Minibinder design against Exosporium protein C

The target is Exosporium protein C from Bacillales, possibly a single domain of it.

Target sequence: MAIPFGVGTETTVLTLPVVTTQNLQPVKLDGFVQIQAVIPLGLLSYEYGVNLRIRRNGNLLLTETLRQGNSITLTLSFTQVSSIPISLVDNNSLLGTNTYTVTVEFFARSGAGVTITAQSRAINALTI

Starting binder sequence: DPAAAEAARRAIIRALFPRADRIRAASGNAFLYQVWERVGDTRRLYEIYFSGRRITMIALFVR

This is the structural model for those sequences.
Amino acid sequence: MAIPFGVGTETTVLTLPVVTTQNLQPVKLDGFVQIQAVIPLGLLSYEYGVNLRIRRNGNLLLTETLRQGNSITLTLSFTQVSSIPISLVDNNSLLGTNTYTVTVEFFARSGAGVTITAQSRAINALTI
Amino acid sequence: DPAAAEAARRAIIRALFPRADRIRAASGNAFLYQVWERVGDTRRLYEIYFSGRRITMIALFVR
Repeated sequence: MAIPFGVGTETTVLTLPVVTTQNLQPVKLDGFVQIQAVIPLGLLSYEYGVNLRIRRNGNLLLTETLRQGNSITLTLSFTQVSSIPISLVDNNSLLGTNTYTVTVEFFARSGAGVTITAQSRAINALTI
Repeated sequence: DPAAAEAARRAIIRALFPRADRIRAASGNAFLYQVWERVGDTRRLYEIYFSGRRITMIALFVR
């Protein structure tokens, strides 16, 4: 799944409906999102940054930042894969259906040739 | 009544996933359901665990 570059541009990568039987029922969220970066040929160094955000019904619960870079001699383009973990207890669910969303923002890159995709990803929710 | 409980669990799943194209109770675990939902040209698989008629866990895997 391609993630377009843009400060303030969020791409939804996971959506999960969770049913609770009372207000403020705890919900434990666990999962991951694999982020693939493709670094183009001809760079003397590279950098990219992504934010992962988790929301319940649009309300922000968590932001995680992955920022990477290095100085290298590149003779070919190469691929870098990182896994961003998800671990969160939400104590503010509403009675009924709560929609959890996971978004990715590609907010920083060293050059227009750096591309980001969301690869394998999963989320589970345990109601406590 | 086991049949009534099964029907109730399936009704809960249909309410959450009105576009589900397949709902399967897992072999060997009557409290685990696999739910497939079409999203554009792909299908998403949800795994749903019950205690009685309450969902205790729900999971989504995307490859």

All structures and effects on binding described here are computed, not measured, and reflect how a structure prediction model judges the interface.

1. Tyr46Gln, in the binder's third strand, ranks far worse than the starting design. Tyr46 rests against the target's Leu16, whereas glutamine makes no lasting contact with the target. A broad aromatic ring can cover a leucine side chain in a way that a slim, polar amide cannot, and losing that cover is the likely cost. The starting design remains the running best.

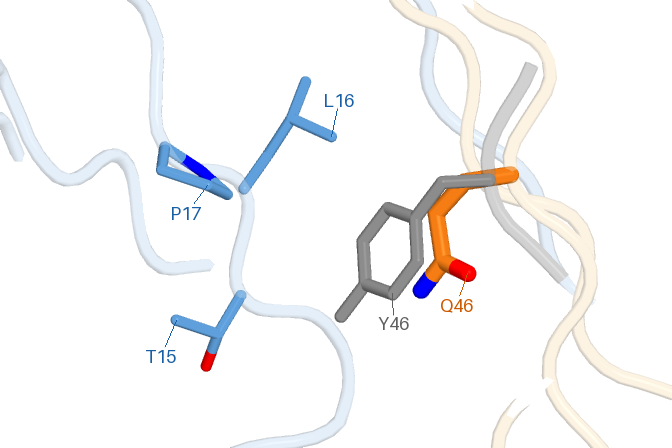
Binder mutation Tyr46Gln near target Thr15, Leu16 and Pro17, with the old side chain in gray, the new one in orange and target residues in blue. Each close-up shows one of several predicted models, with close polar atoms joined by dashes; the text goes by what most predictions agree on, which may be fewer bonds.

2. Arg63Gln, at the binder's C-terminus, leaves predicted affinity about where it was. Arginine and glutamine both only graze the target's Ser120, so the positive charge here seems to contribute little. The mutation is not kept.

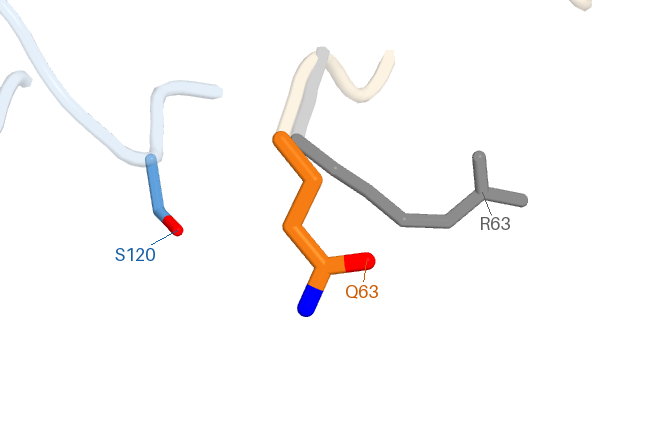
Binder mutation Arg63Gln beside target Ser120.

3. With Gly28Pro, in a binder loop, the candidate comes out level with the running best in the prediction. Neither residue engages the target. Proline restricts the backbone far more than glycine does, but the change brings no evident benefit, and Gly28 stays.

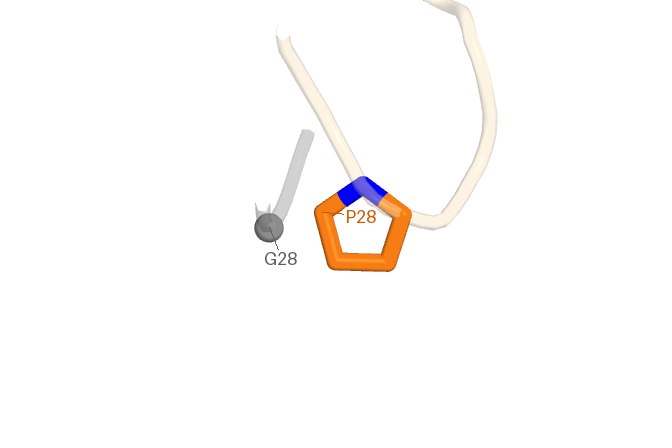
Binder mutation Gly28Pro, with no target residue near enough to draw.

4. Arg54Gln and Ala59Ser, both in the binder's fourth strand, together rank about the same as the running best. Gln54 still lies against the target's Thr21 but lacks the arginine's hydrogen bond to the target's Thr127. Ser59 meets the target's Asn124 just as alanine does. The lost hydrogen bond appears dispensable, unless the serine makes up for it. Neither mutation is carried forward.

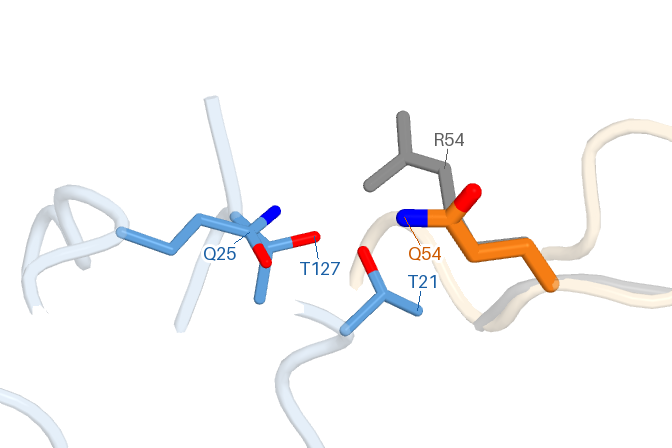
Binder mutation Arg54Gln with target Thr21, Gln25 and Thr127.

5. Ile58Lys, in the middle of the fourth strand, makes the candidate far less likely to bind, by the model. Ile58 sits against the target's Leu16, and its backbone hydrogen-bonds to that of the target's Ala125. With lysine there, the model cannot place the binder with any certainty. A plausible reading is that a charged side chain is costly in this nonpolar spot and unsettles the strand pairing around it. Ile58 is retained.

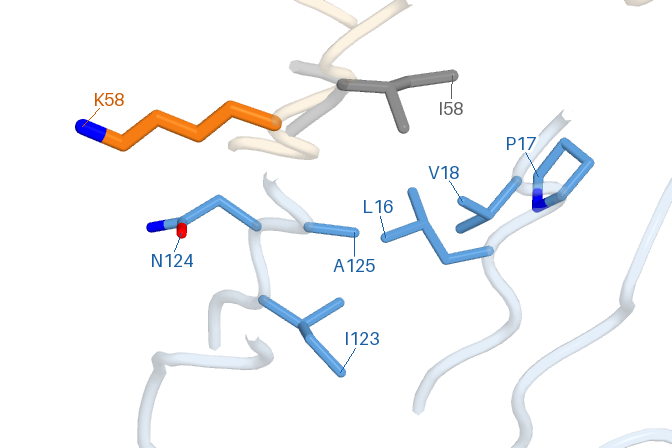
Binder mutation Ile58Lys, laid onto the earlier design's pose, among target Leu16, Pro17, Val18 and Ala125.

6. Leu16Tyr, in the binder's first helix, comes out far behind in the prediction. Tyrosine still reaches the target's Val19, as leucine does, but elsewhere the backbone hydrogen bond from binder Ile55 to the target's Thr127 disappears. The larger, stiffer ring may fit poorly and shift the nearby end of the fourth strand. The starting design is still the running best.

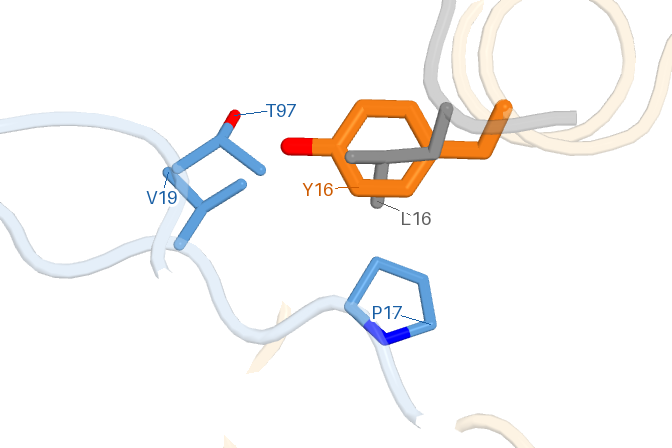
Binder mutation Leu16Tyr with target Pro17, Val19 and Thr97.

7. Leu60Met, in the fourth strand, is expected to give a stronger binder. Methionine keeps the leucine's contact with the target's Leu14 and its backbone hydrogen bonding to the target's Ile123, and it also reaches the target's Thr15. Binder Arg44 is no longer close to the target's Arg121, which separates two positive charges. Either the reach of the flexible side chain or the eased repulsion could help in this setting. The candidate becomes the running best.

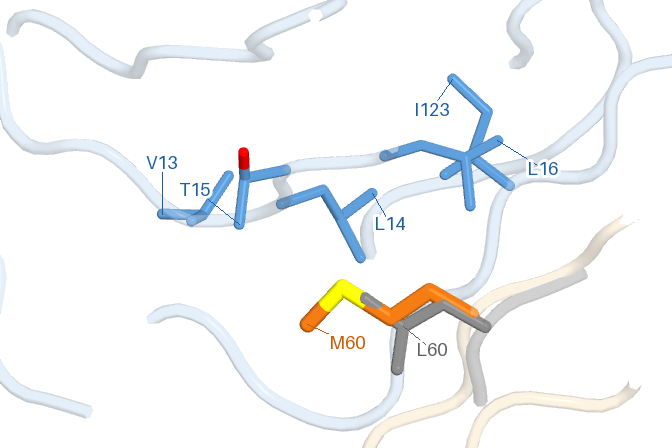
Binder mutation Leu60Met with target Leu14, Thr15, Leu16 and Ile123.

8. Phe17Glu, in the loop after the first helix, and Ile55Pro, in the fourth strand, together give a far lower predicted affinity. In the running best, Phe17 leans on the target's Pro17, while Ile55 only brushes the target's Thr127. The candidate has no reliably predicted binding position. Glutamate puts a charge where two rings met, and proline, which lacks a backbone NH, suits strands poorly. Either could be responsible, and both are discarded.

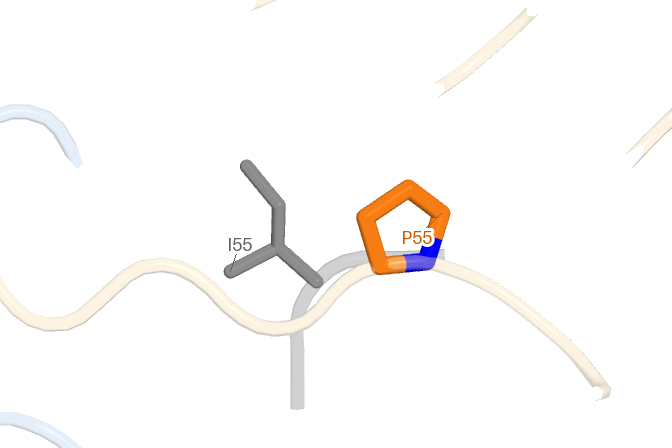
Binder mutation Ile55Pro, laid onto the earlier design's pose, with no target residue near enough to draw.

9. Ile55Met ranks better than the running best. Where isoleucine makes only glancing contact with the target's Thr127, methionine lies across the target's Val18 and Val19 and forms a backbone hydrogen bond to Thr127. Other binder residues gain as well: Ile58 now touches the target's Pro17 and Val18, and Tyr46 hydrogen-bonds to the backbone of the target's Thr15. The longer, unbranched side chain seems to reach a nonpolar patch that isoleucine misses, seating the binder more snugly. The new running best carries Met55 and Met60.

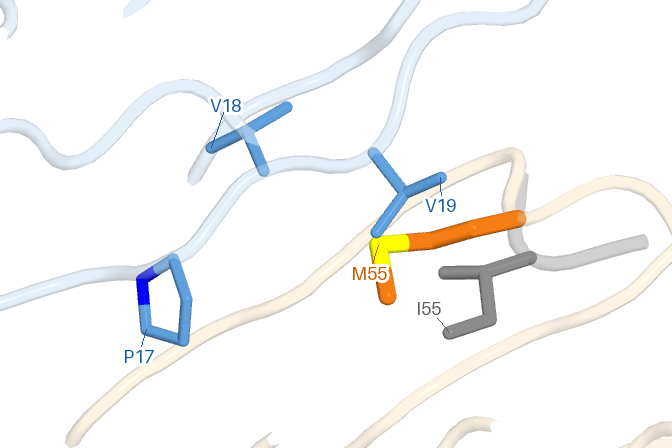
Binder mutation Ile55Met with target Pro17, Val18 and Val19.

10. Thr56Val and Met60Leu, the latter restoring the starting residue, together come out ahead in the prediction. Val56 keeps the threonine's backbone hydrogen bonds to the target's Thr127. It has much the same branched, strand-friendly shape, with a methyl in place of the hydroxyl. Leu60 holds on to the target's Leu14 and Ile123 but no longer reaches Thr15.

Elsewhere, binder Leu16 gains contact with the target's Thr97, and binder Arg54 hydrogen-bonds to the target's Thr127. Against that, binder Tyr46 loses its bond to the target's Thr15, binder Ile58 leaves the target's Val18, and binder Arg44 is again near the target's Arg121. These mixed shifts do not clearly explain the gain, and neither mutation can be credited alone. Methionine at binder position 60 is evidently not essential. The running best now has Met55, Val56 and Leu60.

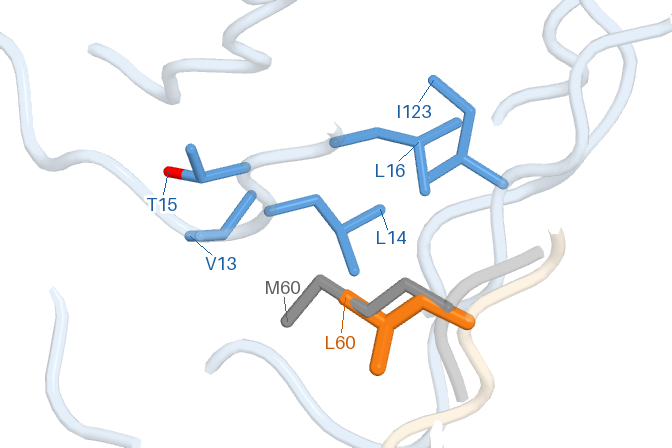
Binder mutation Met60Leu with target Leu14, Thr15, Leu16 and Ile123.

11. Ala15Ser, in the first helix, combined with Phe61Tyr, in the fourth strand, is about as likely to bind as the running best, by the model. Binder position 15 stays clear of the target with either residue. Tyr61 rests on the target's Phe32 and Ala122 just as phenylalanine does, so the ring's role looks preserved. Neither mutation is adopted.

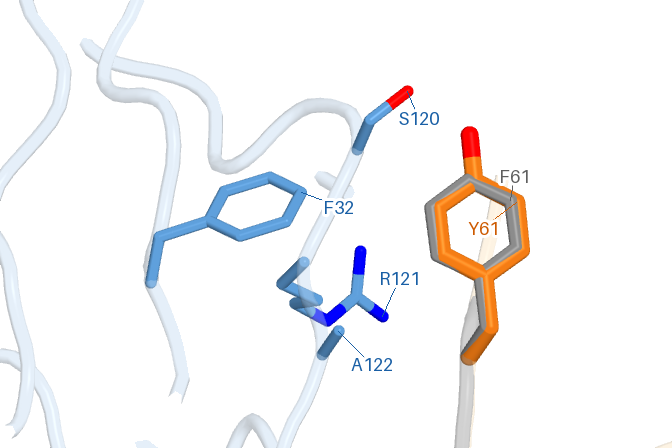
Binder mutation Phe61Tyr with target Phe32, Ser120, Arg121 and Ala122.

12. Asp1Ser, at the N-terminus, together with Met55Leu is expected to make a weaker binder. Neither residue at binder position 1 engages the target. Leu55 retains the backbone hydrogen bond to the target's Thr127 but gives up methionine's contacts with the target's Val18 and Val19, and binder Ile58 loses touch with the target's Pro17. Position 55 is the likelier cause, since leucine, like isoleucine, is branched and has less reach, though the two mutations are not tested apart. The running best keeps Asp1 and Met55.

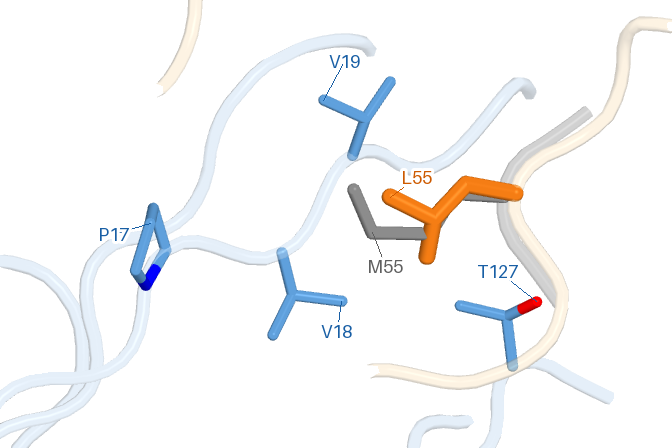
Binder mutation Met55Leu with target Pro17, Val18, Val19 and Thr127.

13. Phe61Tyr on its own makes no real difference to predicted affinity. Both rings contact the target's Phe32 and Ala122, and the added hydroxyl finds no evident partner. This agrees with candidate 11, and Phe61 stays.

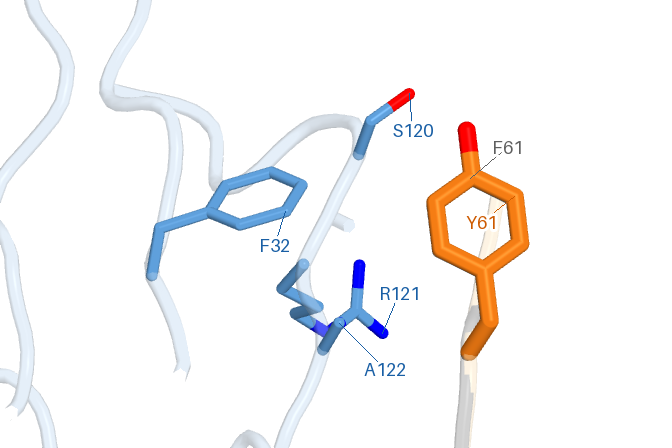
Binder mutation Phe61Tyr, made alone, near target Phe32 and Ala122.

14. The pair Ile58Leu and Arg63Lys ranks far worse than the running best. The contacts offer no explanation. Like isoleucine, Leu58 touches the target's Leu16 and Pro17 and pairs with the backbone of the target's Ala125, while Lys63 skims the target's Ser120 as arginine does. Because binder position 63 accepts glutamine in candidate 2, suspicion falls on position 58, where isoleucine's branching close to the backbone may suit the strand better. That remains an inference, and both mutations are dropped.

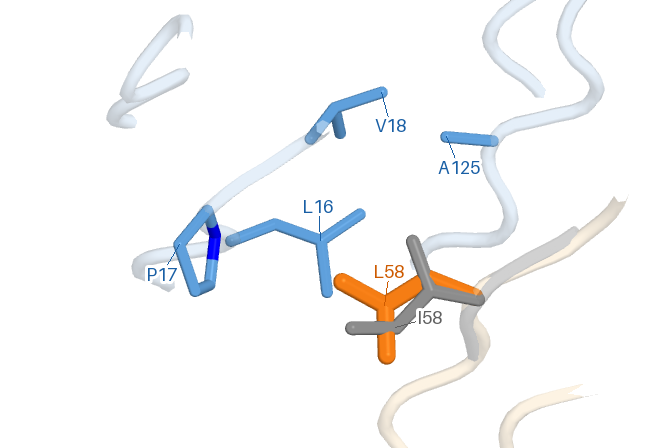
Binder mutation Ile58Leu with target Leu16, Pro17, Val18 and Ala125.

15. Val62Tyr, at the end of the fourth strand, lowers predicted affinity. Tyrosine keeps valine's side-chain contact and backbone pairing with the target's Arg121 and adds a contact with the target's Leu14. Binder Arg44 also ends up farther from the target's Arg121. Both changes look favorable, so the contacts do not account for the result. The bulky ring may simply fit less comfortably than a compact valine, which is retained.

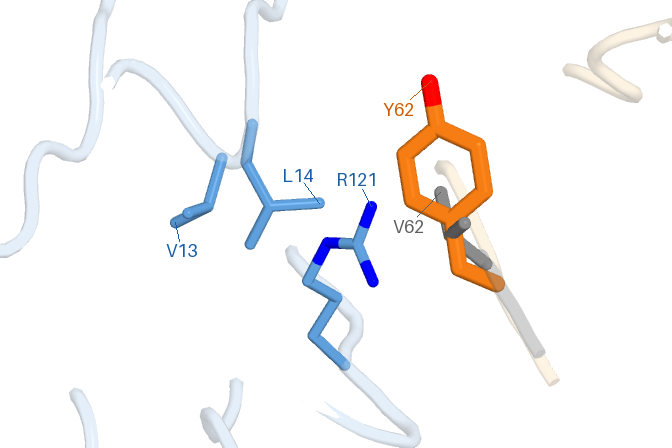
Binder mutation Val62Tyr with target Val13, Leu14 and Arg121.

16. Ala30Gly, in a binder loop, comes out neither ahead nor behind in the prediction. The position has no persistent contact with the target before or after, so removing the methyl group takes nothing from the interface. The running best is unchanged.

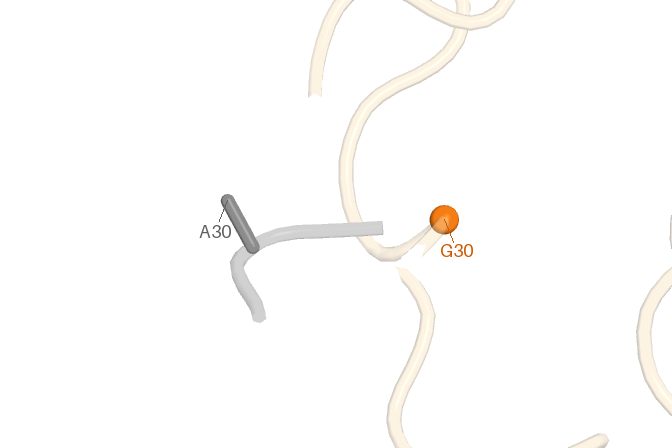
Binder mutation Ala30Gly, with the old binder laid onto the new pose and no target residue near enough to draw.

17. Ala59Ser with Phe61Tyr is expected to bind about as strongly as the running best. Ser59 meets the target's Asn124, and Tyr61 meets the target's Phe32 and Ala122, matching the residues they replace. Each mutation adds only a hydroxyl, which this face of the strand seems to accommodate without gain. Neither is kept.

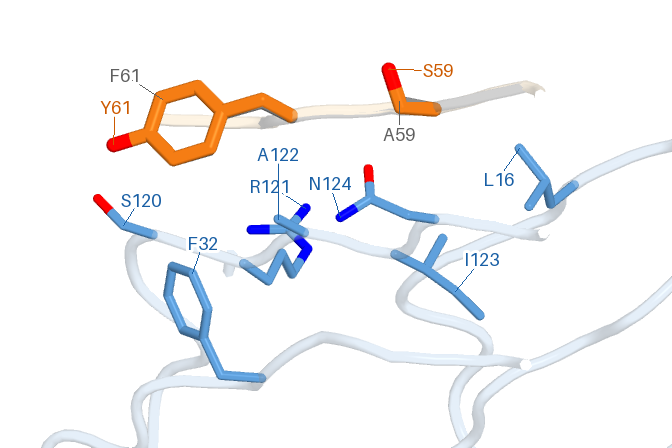
Binder mutations Ala59Ser and Phe61Tyr with target Phe32, Ala122, Ile123 and Asn124.

18. Arg63Gln, now made on the current running best, ranks about the same as that design. As in candidate 2, either side chain has only a marginal contact with the target's Ser120, which suggests that the binder's tail does little at the interface. Arg63 stays.

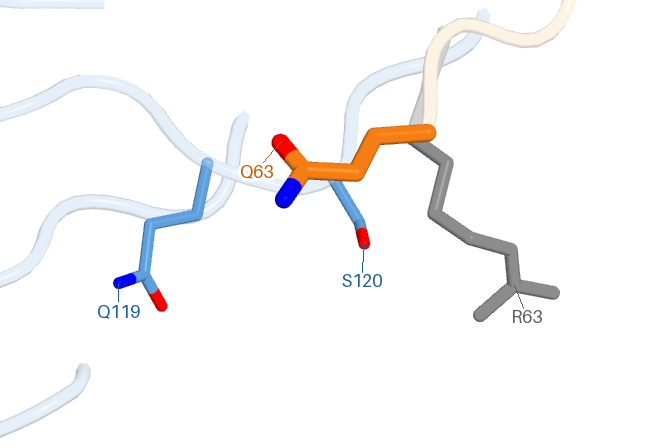
Binder mutation Arg63Gln with target Gln119 and Ser120.

19. Ser51Glu, in the third strand, leaves the candidate no more or less likely to bind, by the model. Neither serine nor glutamate holds a contact with the target, so the new negative charge has no apparent partner there. The mutation is not carried forward.

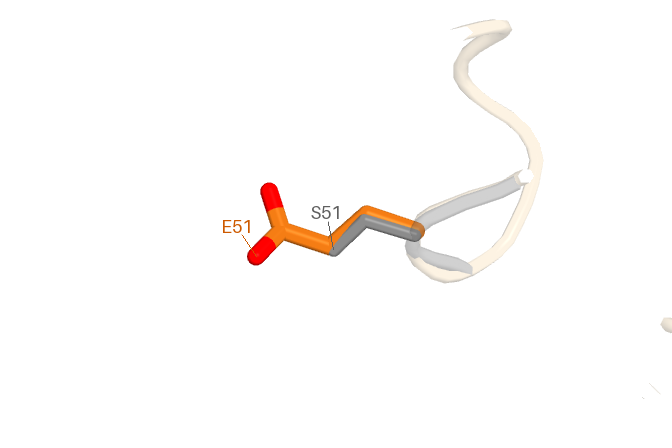
Binder mutation Ser51Glu, with no target residue near enough to draw.

The best design overall is candidate 10, which differs from the start by Ile55Met and Thr56Val. It ranks far better than the starting design, and the model is confident in its interface.

Final binder sequence: DPAAAEAARRAIIRALFPRADRIRAASGNAFLYQVWERVGDTRRLYEIYFSGRRMVMIALFVR

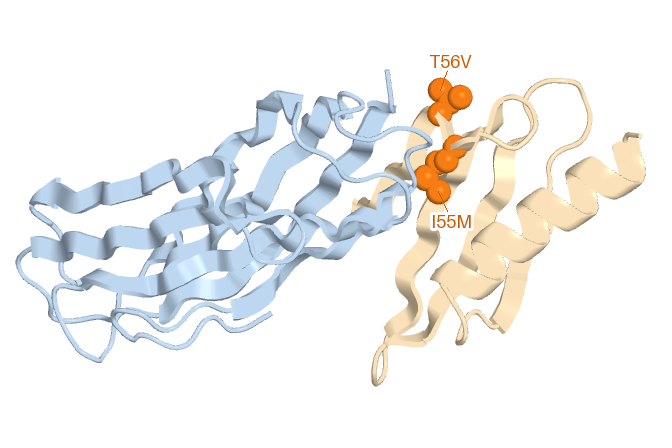
The whole final complex, with the target in pale blue, the binder in pale orange and the side chains that differ from the start as orange spheres.

Against this target, the predictions favor a binder strand that runs antiparallel to the target's Arg121 to Thr127. Binder Val56, Ile58, Leu60 and Val62 pair through their backbones with target Thr127, Ala125, Ile123 and Arg121, respectively. Beside this pairing, they favor nonpolar cover for the target's Leu14 to Val19. That means isoleucine at binder position 58 and an aromatic ring at 46, both on the target's Leu16, and a long, flexible methionine at 55 on the target's Val18 and Val19. Binder Leu16 and Phe17 complete the cover around the target's Pro17, and either leucine or methionine at binder position 60 serves the target's Leu14.

The predictions are indifferent to phenylalanine or tyrosine at binder position 61 and to alanine or serine at 59, and they barely respond to the changes tried at 15, 28, 30, 51, 54 and 63. The closeness of binder Arg44 to the target's Arg121 does not track the outcomes. They disfavor lysine at binder position 58, glutamine at 46, and tyrosine at 16 or 62. Glutamate at 17, proline or leucine at 55, and leucine at 58 are also best avoided, although each appears only alongside a second mutation.